# A minibinder against dual specificity protein phosphatase 13-like

A phenylalanine on a surface loop sits at the centre of this site on dual specificity protein phosphatase 13-like, from Cyprininae. The starting design, a 63-residue minibinder, meets the loop and neighbouring helices with its own helices 1 and 3. All structures and binding outcomes here come from computation, and none has been measured.

Target sequence: CFNSCILSICRSVANDRFSVWKLGITRVLNAAHGKMHCQGSHQFYGSTVEYYGVPADDSPSFNLSVYFHPCADYIKEVLSSPGERVLVHCAVGVSRSASLVLAYLMIHQHLSLLEAIKTVKEHRWIFPNRGFLKQLRALDATLR

Starting design: PDFYKNIKNPEDKRMFIHFGNRLISDYKDLFTEEQLKEMFSKGKSLSQLQDLQFKIFEIDMQQ

Co-folded model of the target and the binder:
Amino acid sequence: CFNSCILSICRSVANDRFSVWKLGITRVLNAAHGKMHCQGSHQFYGSTVEYYGVPADDSPSFNLSVYFHPCADYIKEVLSSPGERVLVHCAVGVSRSASLVLAYLMIHQHLSLLEAIKTVKEHRWIFPNRGFLKQLRALDATLR
Amino acid sequence: PDFYKNIKNPEDKRMFIHFGNRLISDYKDLFTEEQLKEMFSKGKSLSQLQDLQFKIFEIDMQQ
């Protein structure tokens, strides 16, 4: 489920409605909602895909942490529903979306930050910015 | 050595340049630009850049 269902995917896949459909993705969490090069909306993906947008900037000063628990809960809800698959993406797919997936693994799969990083980097490159990493470390300390 | 084999994909090359520059910008208070560029000369793949980023993050957290 983690290895194939939670994807930090580059913009080209997220912007290709046929690829989303073919992969069996039924829910989209767009971490770059309303940002340059991210076209996500319910209208864009059609009626068969539920959409959840987060208007995050890939900036060390952006407070992504306010979205950690809501997004982790959303991912957990989707993955707990039979037949549901979630795409978690942003413009490049390695910082904003990666940070939200890491938070999900920490909150609901009870991994440490280091364990979550090890898990995700086995499947794709991730480059959370300095601010997001600090925010994730603060989350890790809270969850101990 | 020349690691263009790991950056043959034009998208991967653009990502390496982008995230290398961001790493320099993010951490220039801990290291000089020259020190960071020297670290890059060792790691010339996205995987190596990723590992360098996390190593630098560990140092950052010791403050």

## Around the target's Trp125 and Phe127

The first design combines M15R and Q53M, and it seems to bind more strongly than the start in the prediction. In helix 1, Met15 only grazes the target's Val92, whereas Arg15 lies against Trp125. In helix 3, Met53 keeps the glutamine's contact with the target's Phe127 and also reaches Leu133. Arginine suits an aromatic face and methionine a greasy one, so either may help. Both carry forward in what is now the current lead.

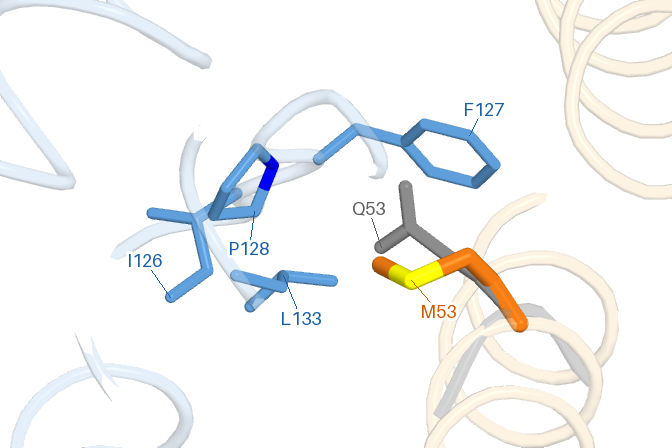
Q53M beside the target's Phe127 and Leu133, with the old side chain gray, the new one orange and target residues blue. Throughout, dashed lines are the polar contacts of just the one model drawn; the text counts only contacts that most of the models share.

The L23I and S47F variant shows essentially unchanged predicted binding. Ile23 settles against the target's Phe127 and Phe47 against Trp125, which the original leucine and serine only brush. The added nonpolar contact brings no evident gain, and neither replacement is kept.

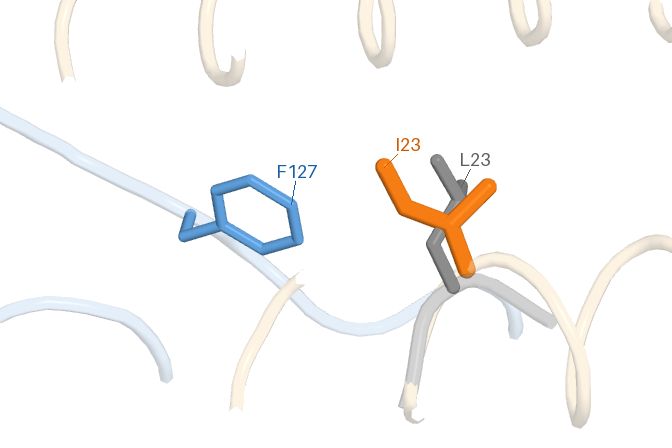
L23I beside the target's Phe127.

## Toward the target's Arg130 and Leu133

With M53I and D60R in place, the binder is predicted to underperform the current lead by a wide margin. It has no reliable modelled position, so only the old contacts are known: Met53 against the target's Phe127 and Leu133, and the binder's Asp60 in a salt bridge with Arg130. The new arginine may repel Arg130, and isoleucine, branched near the backbone, may fit poorly.

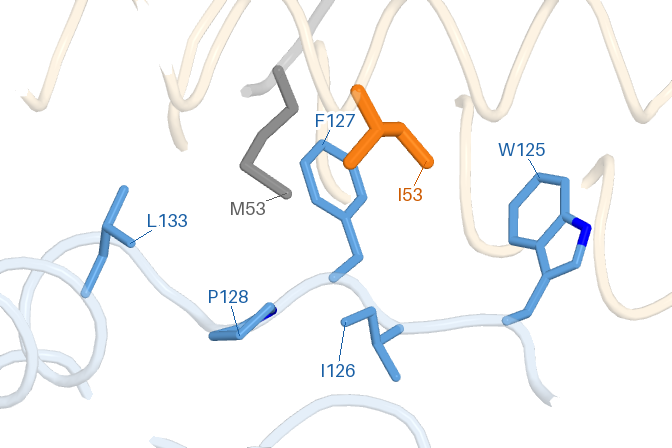
M53I near the target's Phe127, Pro128 and Leu133.

The variant with L49F and F57S appears to bind far less strongly in the model. Phe49 touches the target's Phe127 just as leucine does. Ser57 retains Leu133 and hydrogen-bonds to Arg137, but gives up the ring's contact with Leu113. Lost hydrophobic cover is a plausible cause, though the binder's Leu46 and Met61 also lose backbone hydrogen bonds.

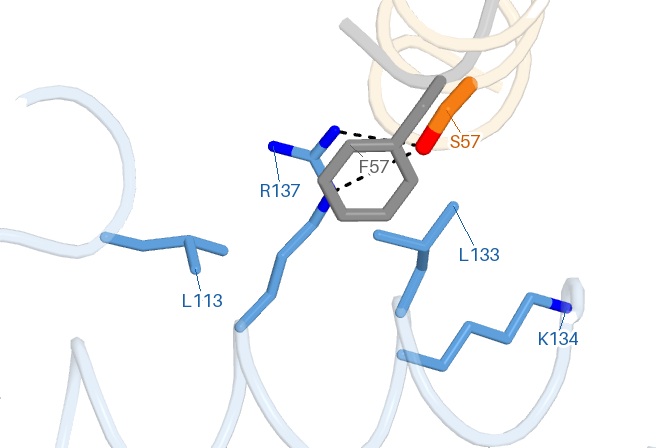
F57S among the target's Leu113, Leu133, Lys134 and Arg137.

Y27W with F54R shows sharply reduced predicted binding, and the complex cannot be modelled with confidence. In the current lead, Tyr27 rests on the target's Arg130, while Phe54 covers Ile117, Lys121, Ile126 and Pro128. Arginine would bring positive charge to a largely nonpolar patch beside a lysine, although the bulkier tryptophan may share the blame.

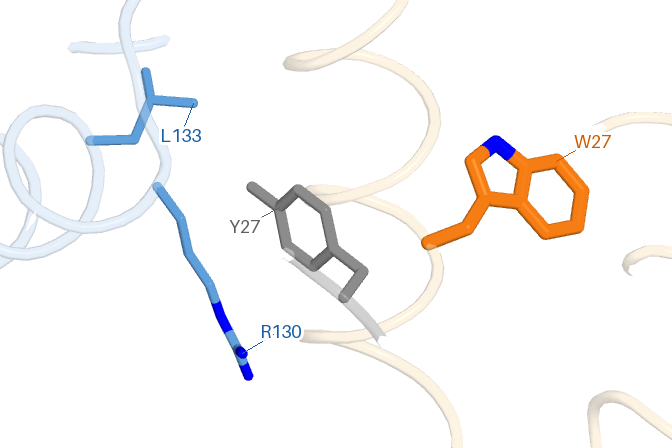
Y27W near the target's Arg130 and Leu133, with the variant laid onto the earlier design's pose.

With Y27G and F57W, the binder is expected to fall far short of the current lead, again without a trustworthy placement. Glycine removes the ring that meets the target's Arg130 and tends to loosen a helix. Tryptophan may be too large where Phe57 meets the target's Leu113 and Leu133.

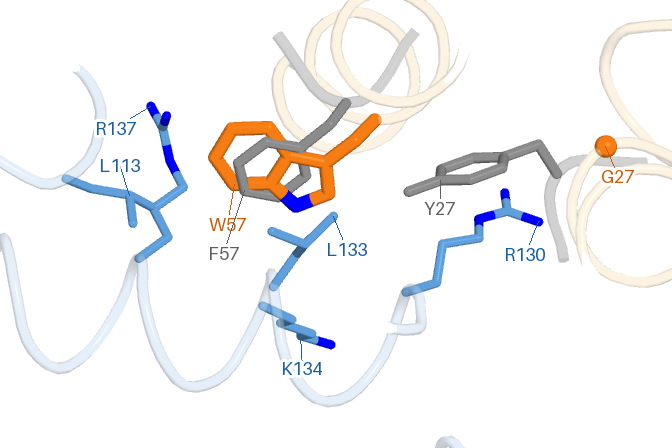
F57W and Y27G near the target's Leu113, Arg130 and Leu133.

## The polar contacts with the target's Asp58 and Arg130

It seems from the prediction that the R22Q and D26L variant binds much less strongly, and its arrangement on the target is uncertain. In the current lead, Arg22 forms a salt bridge with the target's Asp58 and a hydrogen bond to the backbone of Phe127, while Asp26 hydrogen-bonds with Arg130. Glutamine lacks the charge and leucine has no polar side-chain atoms, so the pair probably dismantles this network.

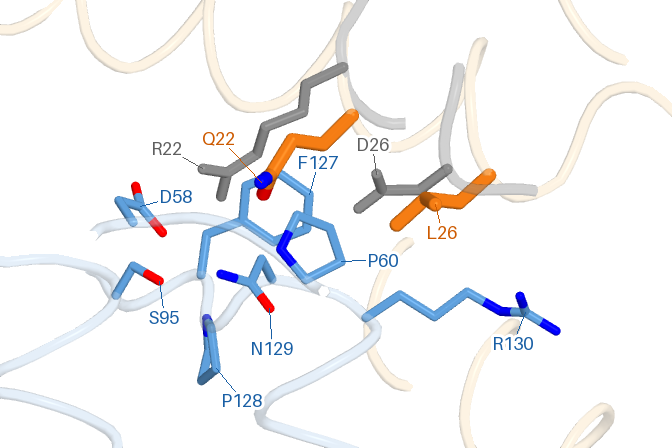
R22Q and D26L near the target's Asp58, Phe127 and Arg130.

D60E alone shows greatly reduced computed binding. Glutamate keeps the aspartate's salt bridge with the target's Arg130 and adds another with Lys134. The contacts do not explain the loss, but keeping the charge is evidently not enough here.

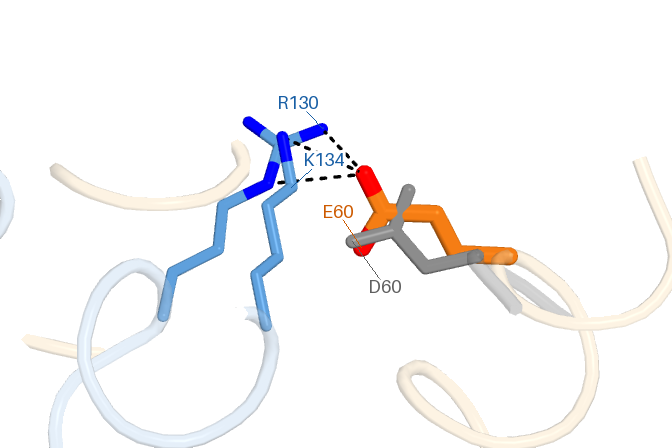
D60E beside the target's Arg130 and Lys134.

## The rim and the patch beside the target's Ile117

With L30W and S47W in place, the binder underperforms the current lead in the prediction. Trp47 reaches the target's Arg124 and Trp125, improving on serine's glancing contact, while Trp30 loses leucine's faint touch on Arg130. The binder's Asp29 also loses its salt bridge with Arg130, and Asp26 its hydrogen bond to that residue's backbone. Those losses may outweigh the new packing.

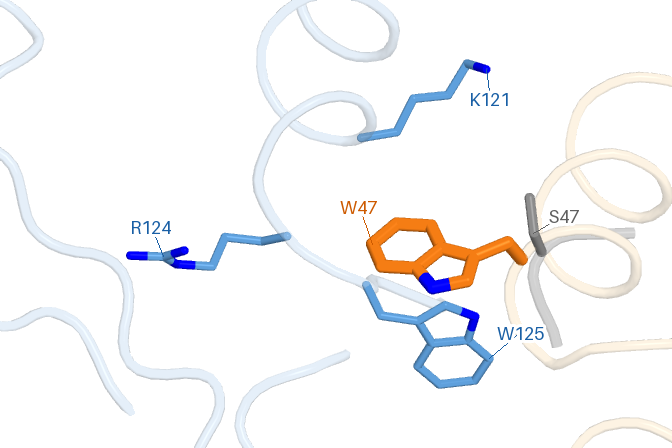
S47W near the target's Lys121, Arg124 and Trp125.

The R22K and F54I variant is modelled as binding less strongly. Lys22 stays positive but scarcely reaches the target's Asp58 and drops the hydrogen bond to Phe127. Ile54 keeps Ile117 and Lys121 but leaves Ile126 and Pro128. Both side chains seem to lack the reach of those they replace.

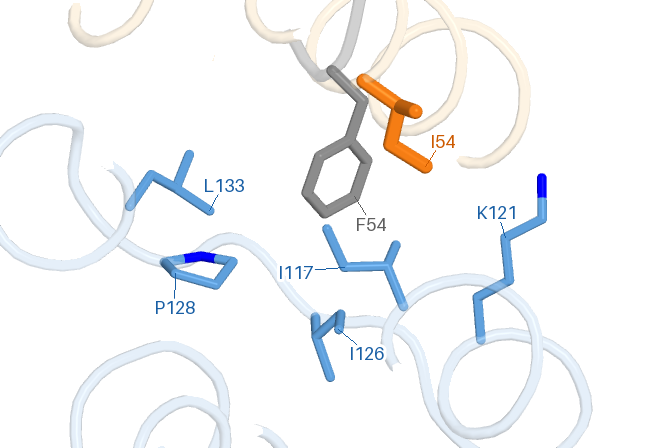
F54I among the target's Ile117, Lys121, Ile126 and Pro128.

R15G with M53Y shows a steep drop in predicted binding and yields no dependable structure. Glycine removes the side chain lying on the target's Trp125, and a rigid tyrosine may crowd the space methionine fills by Phe127 and Leu133. Either could be responsible.

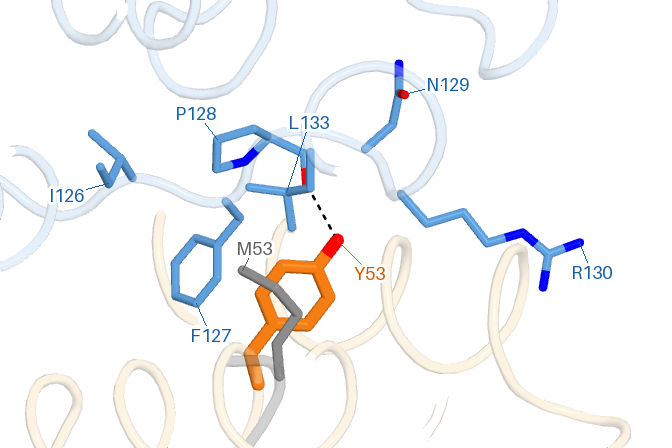
M53Y near the target's Phe127, Pro128 and Leu133.

With Q48E, the binder roughly matches the current lead in computed binding. Neither side chain at this helix 3 position holds a contact with the target, which probably explains why the added charge matters little. The replacement is not kept.

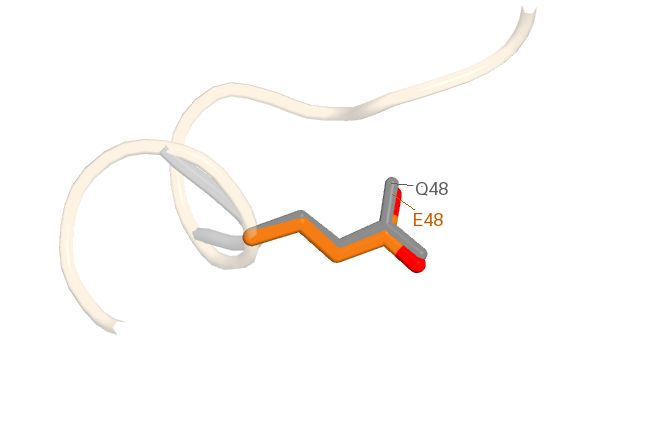
Q48E, with no target residue close enough to be drawn.

## The hydrophobic centre and the binder's loop

The M53L variant is predicted to bind about as strongly as the current lead. Leucine meets the target's Phe127 and Leu133 as methionine does, suggesting that either shape fits. Met53 stays.

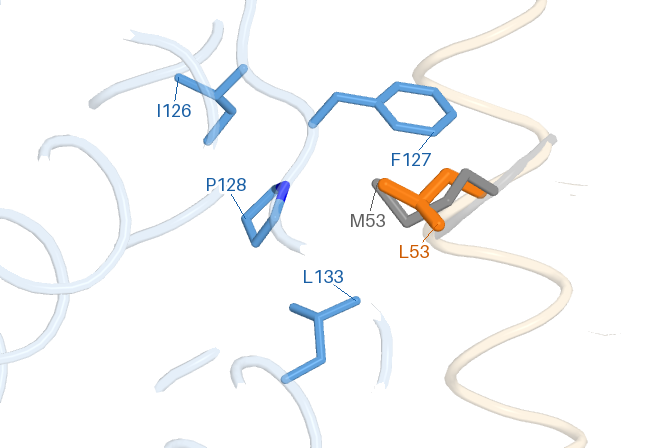
M53L beside the target's Phe127 and Leu133.

L46R with F54L shows reduced predicted binding. Arg46 stays against the target's Trp125 and trades leucine's backbone hydrogen bond there for bonds to the backbone of Lys121, Glu122 and Arg124. Leu54 touches Lys118 and Lys121 but leaves Ile117, Ile126 and Pro128. The binder shifts, and its Phe19, Leu49 and Met53 lose nonpolar contacts, for which the new hydrogen bonds apparently do not compensate.

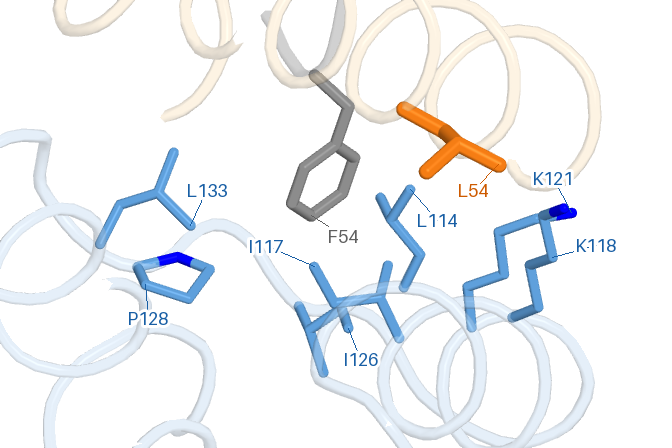
F54L near the target's Ile117, Lys118, Lys121, Ile126 and Pro128.

With F19L alone, the binder is expected to underperform the current lead. The helix 1 phenylalanine spans the target's Val92, Val94, Trp125 and Phe127, whereas leucine retains only Phe127. Other binder residues gain contact with Phe127, but the broad ring seems necessary to bridge these loops.

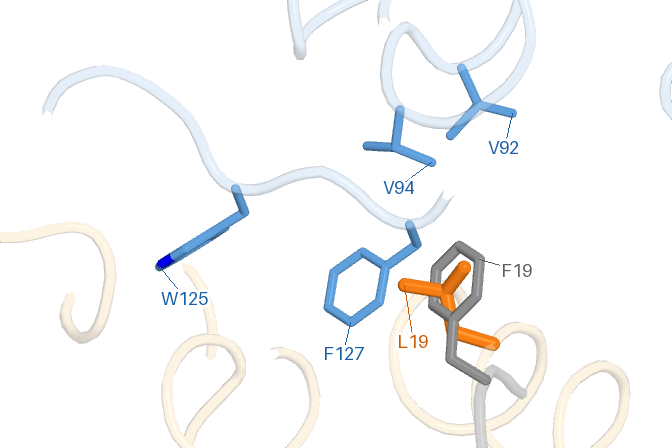
F19L among the target's Val92, Val94, Trp125 and Phe127.

The G43L variant appears to bind more strongly in the model. Neither glycine nor leucine at this loop position makes lasting contact with the target. Elsewhere, the binder's Met61 gains contact with Lys134 but loses its hydrogen bond to Arg137, and Met53 leaves Leu133. These changes do not explain the gain; leucine may steady the binder's own fold. This design becomes the current lead.

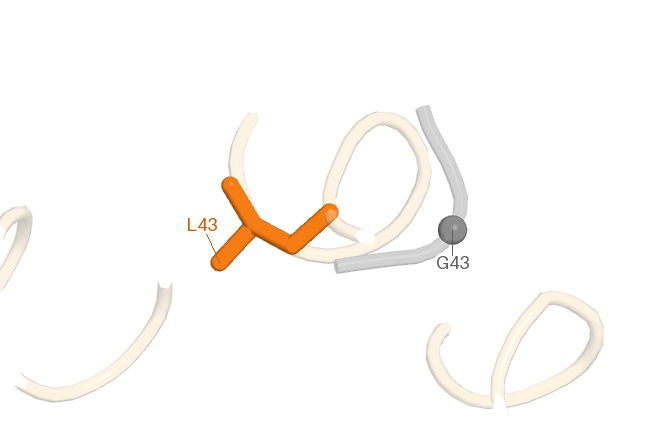
G43L, with no target residue close enough to be drawn.

D26N with F54V shows much weaker predicted binding. Asn26 remains against the target's Arg130 but lacks the charge and loses the hydrogen bond to its backbone. Val54 holds only Lys121, leaving Ile117, Ile126 and Pro128, and the binder shifts. The small valine probably underfills the patch, though its effect cannot be separated from that of Asn26.

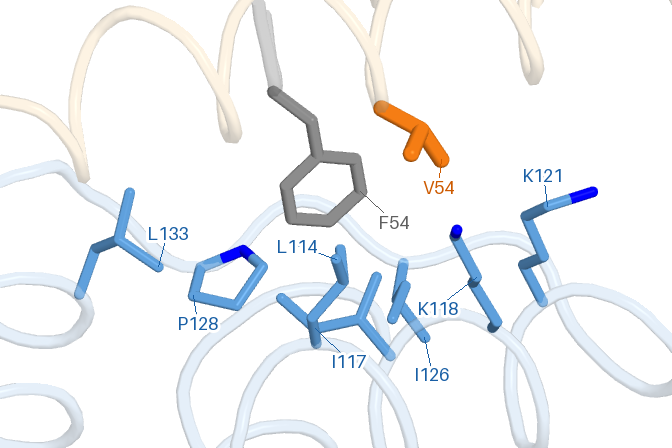
F54V near the target's Ile117, Lys121, Ile126 and Pro128.

## The interface as a whole

The best design carries M15R, G43L and Q53M. It is predicted to bind far better than the start, with a confidently modelled interface.

Final design: PDFYKNIKNPEDKRRFIHFGNRLISDYKDLFTEEQLKEMFSKLKSLSQLQDLMFKIFEIDMQQ

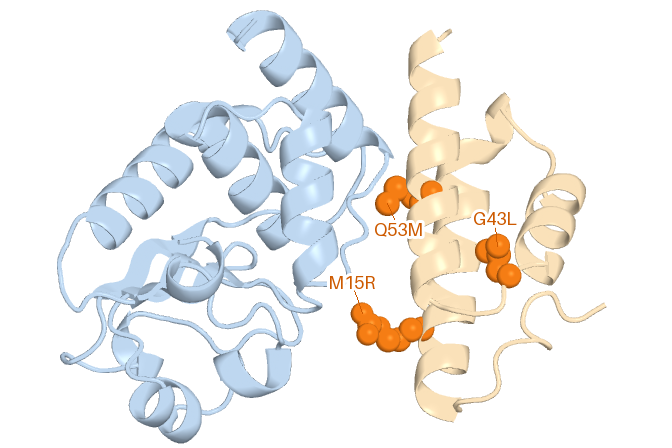
The final complex, with the target pale blue, the binder pale orange and side chains that differ from the start as orange spheres.

The predictions favor phenylalanine at binder position 19, across the target's Val94, Trp125 and Phe127. They also favor it at 54, over Ile117, Ile126 and Pro128, and at 57, against Leu113 and Leu133, although those two positions are changed only alongside others. Methionine or leucine suits position 53 beside Phe127. Arg15, against the target's Trp125, accompanies Met53 in a predicted gain, and Leu43 helps without a direct contact.

Around this core, the predictions favor keeping the binder's Arg22 opposite the target's Asp58, and its Asp26, Tyr27, Asp29 and Asp60 around Arg130. They argue against shrinking the phenylalanines, disturbing the polar network or lengthening Asp60 even to glutamate. Extra aromatic bulk at position 47 and added charge at 48 bring no predicted benefit in the designs tried.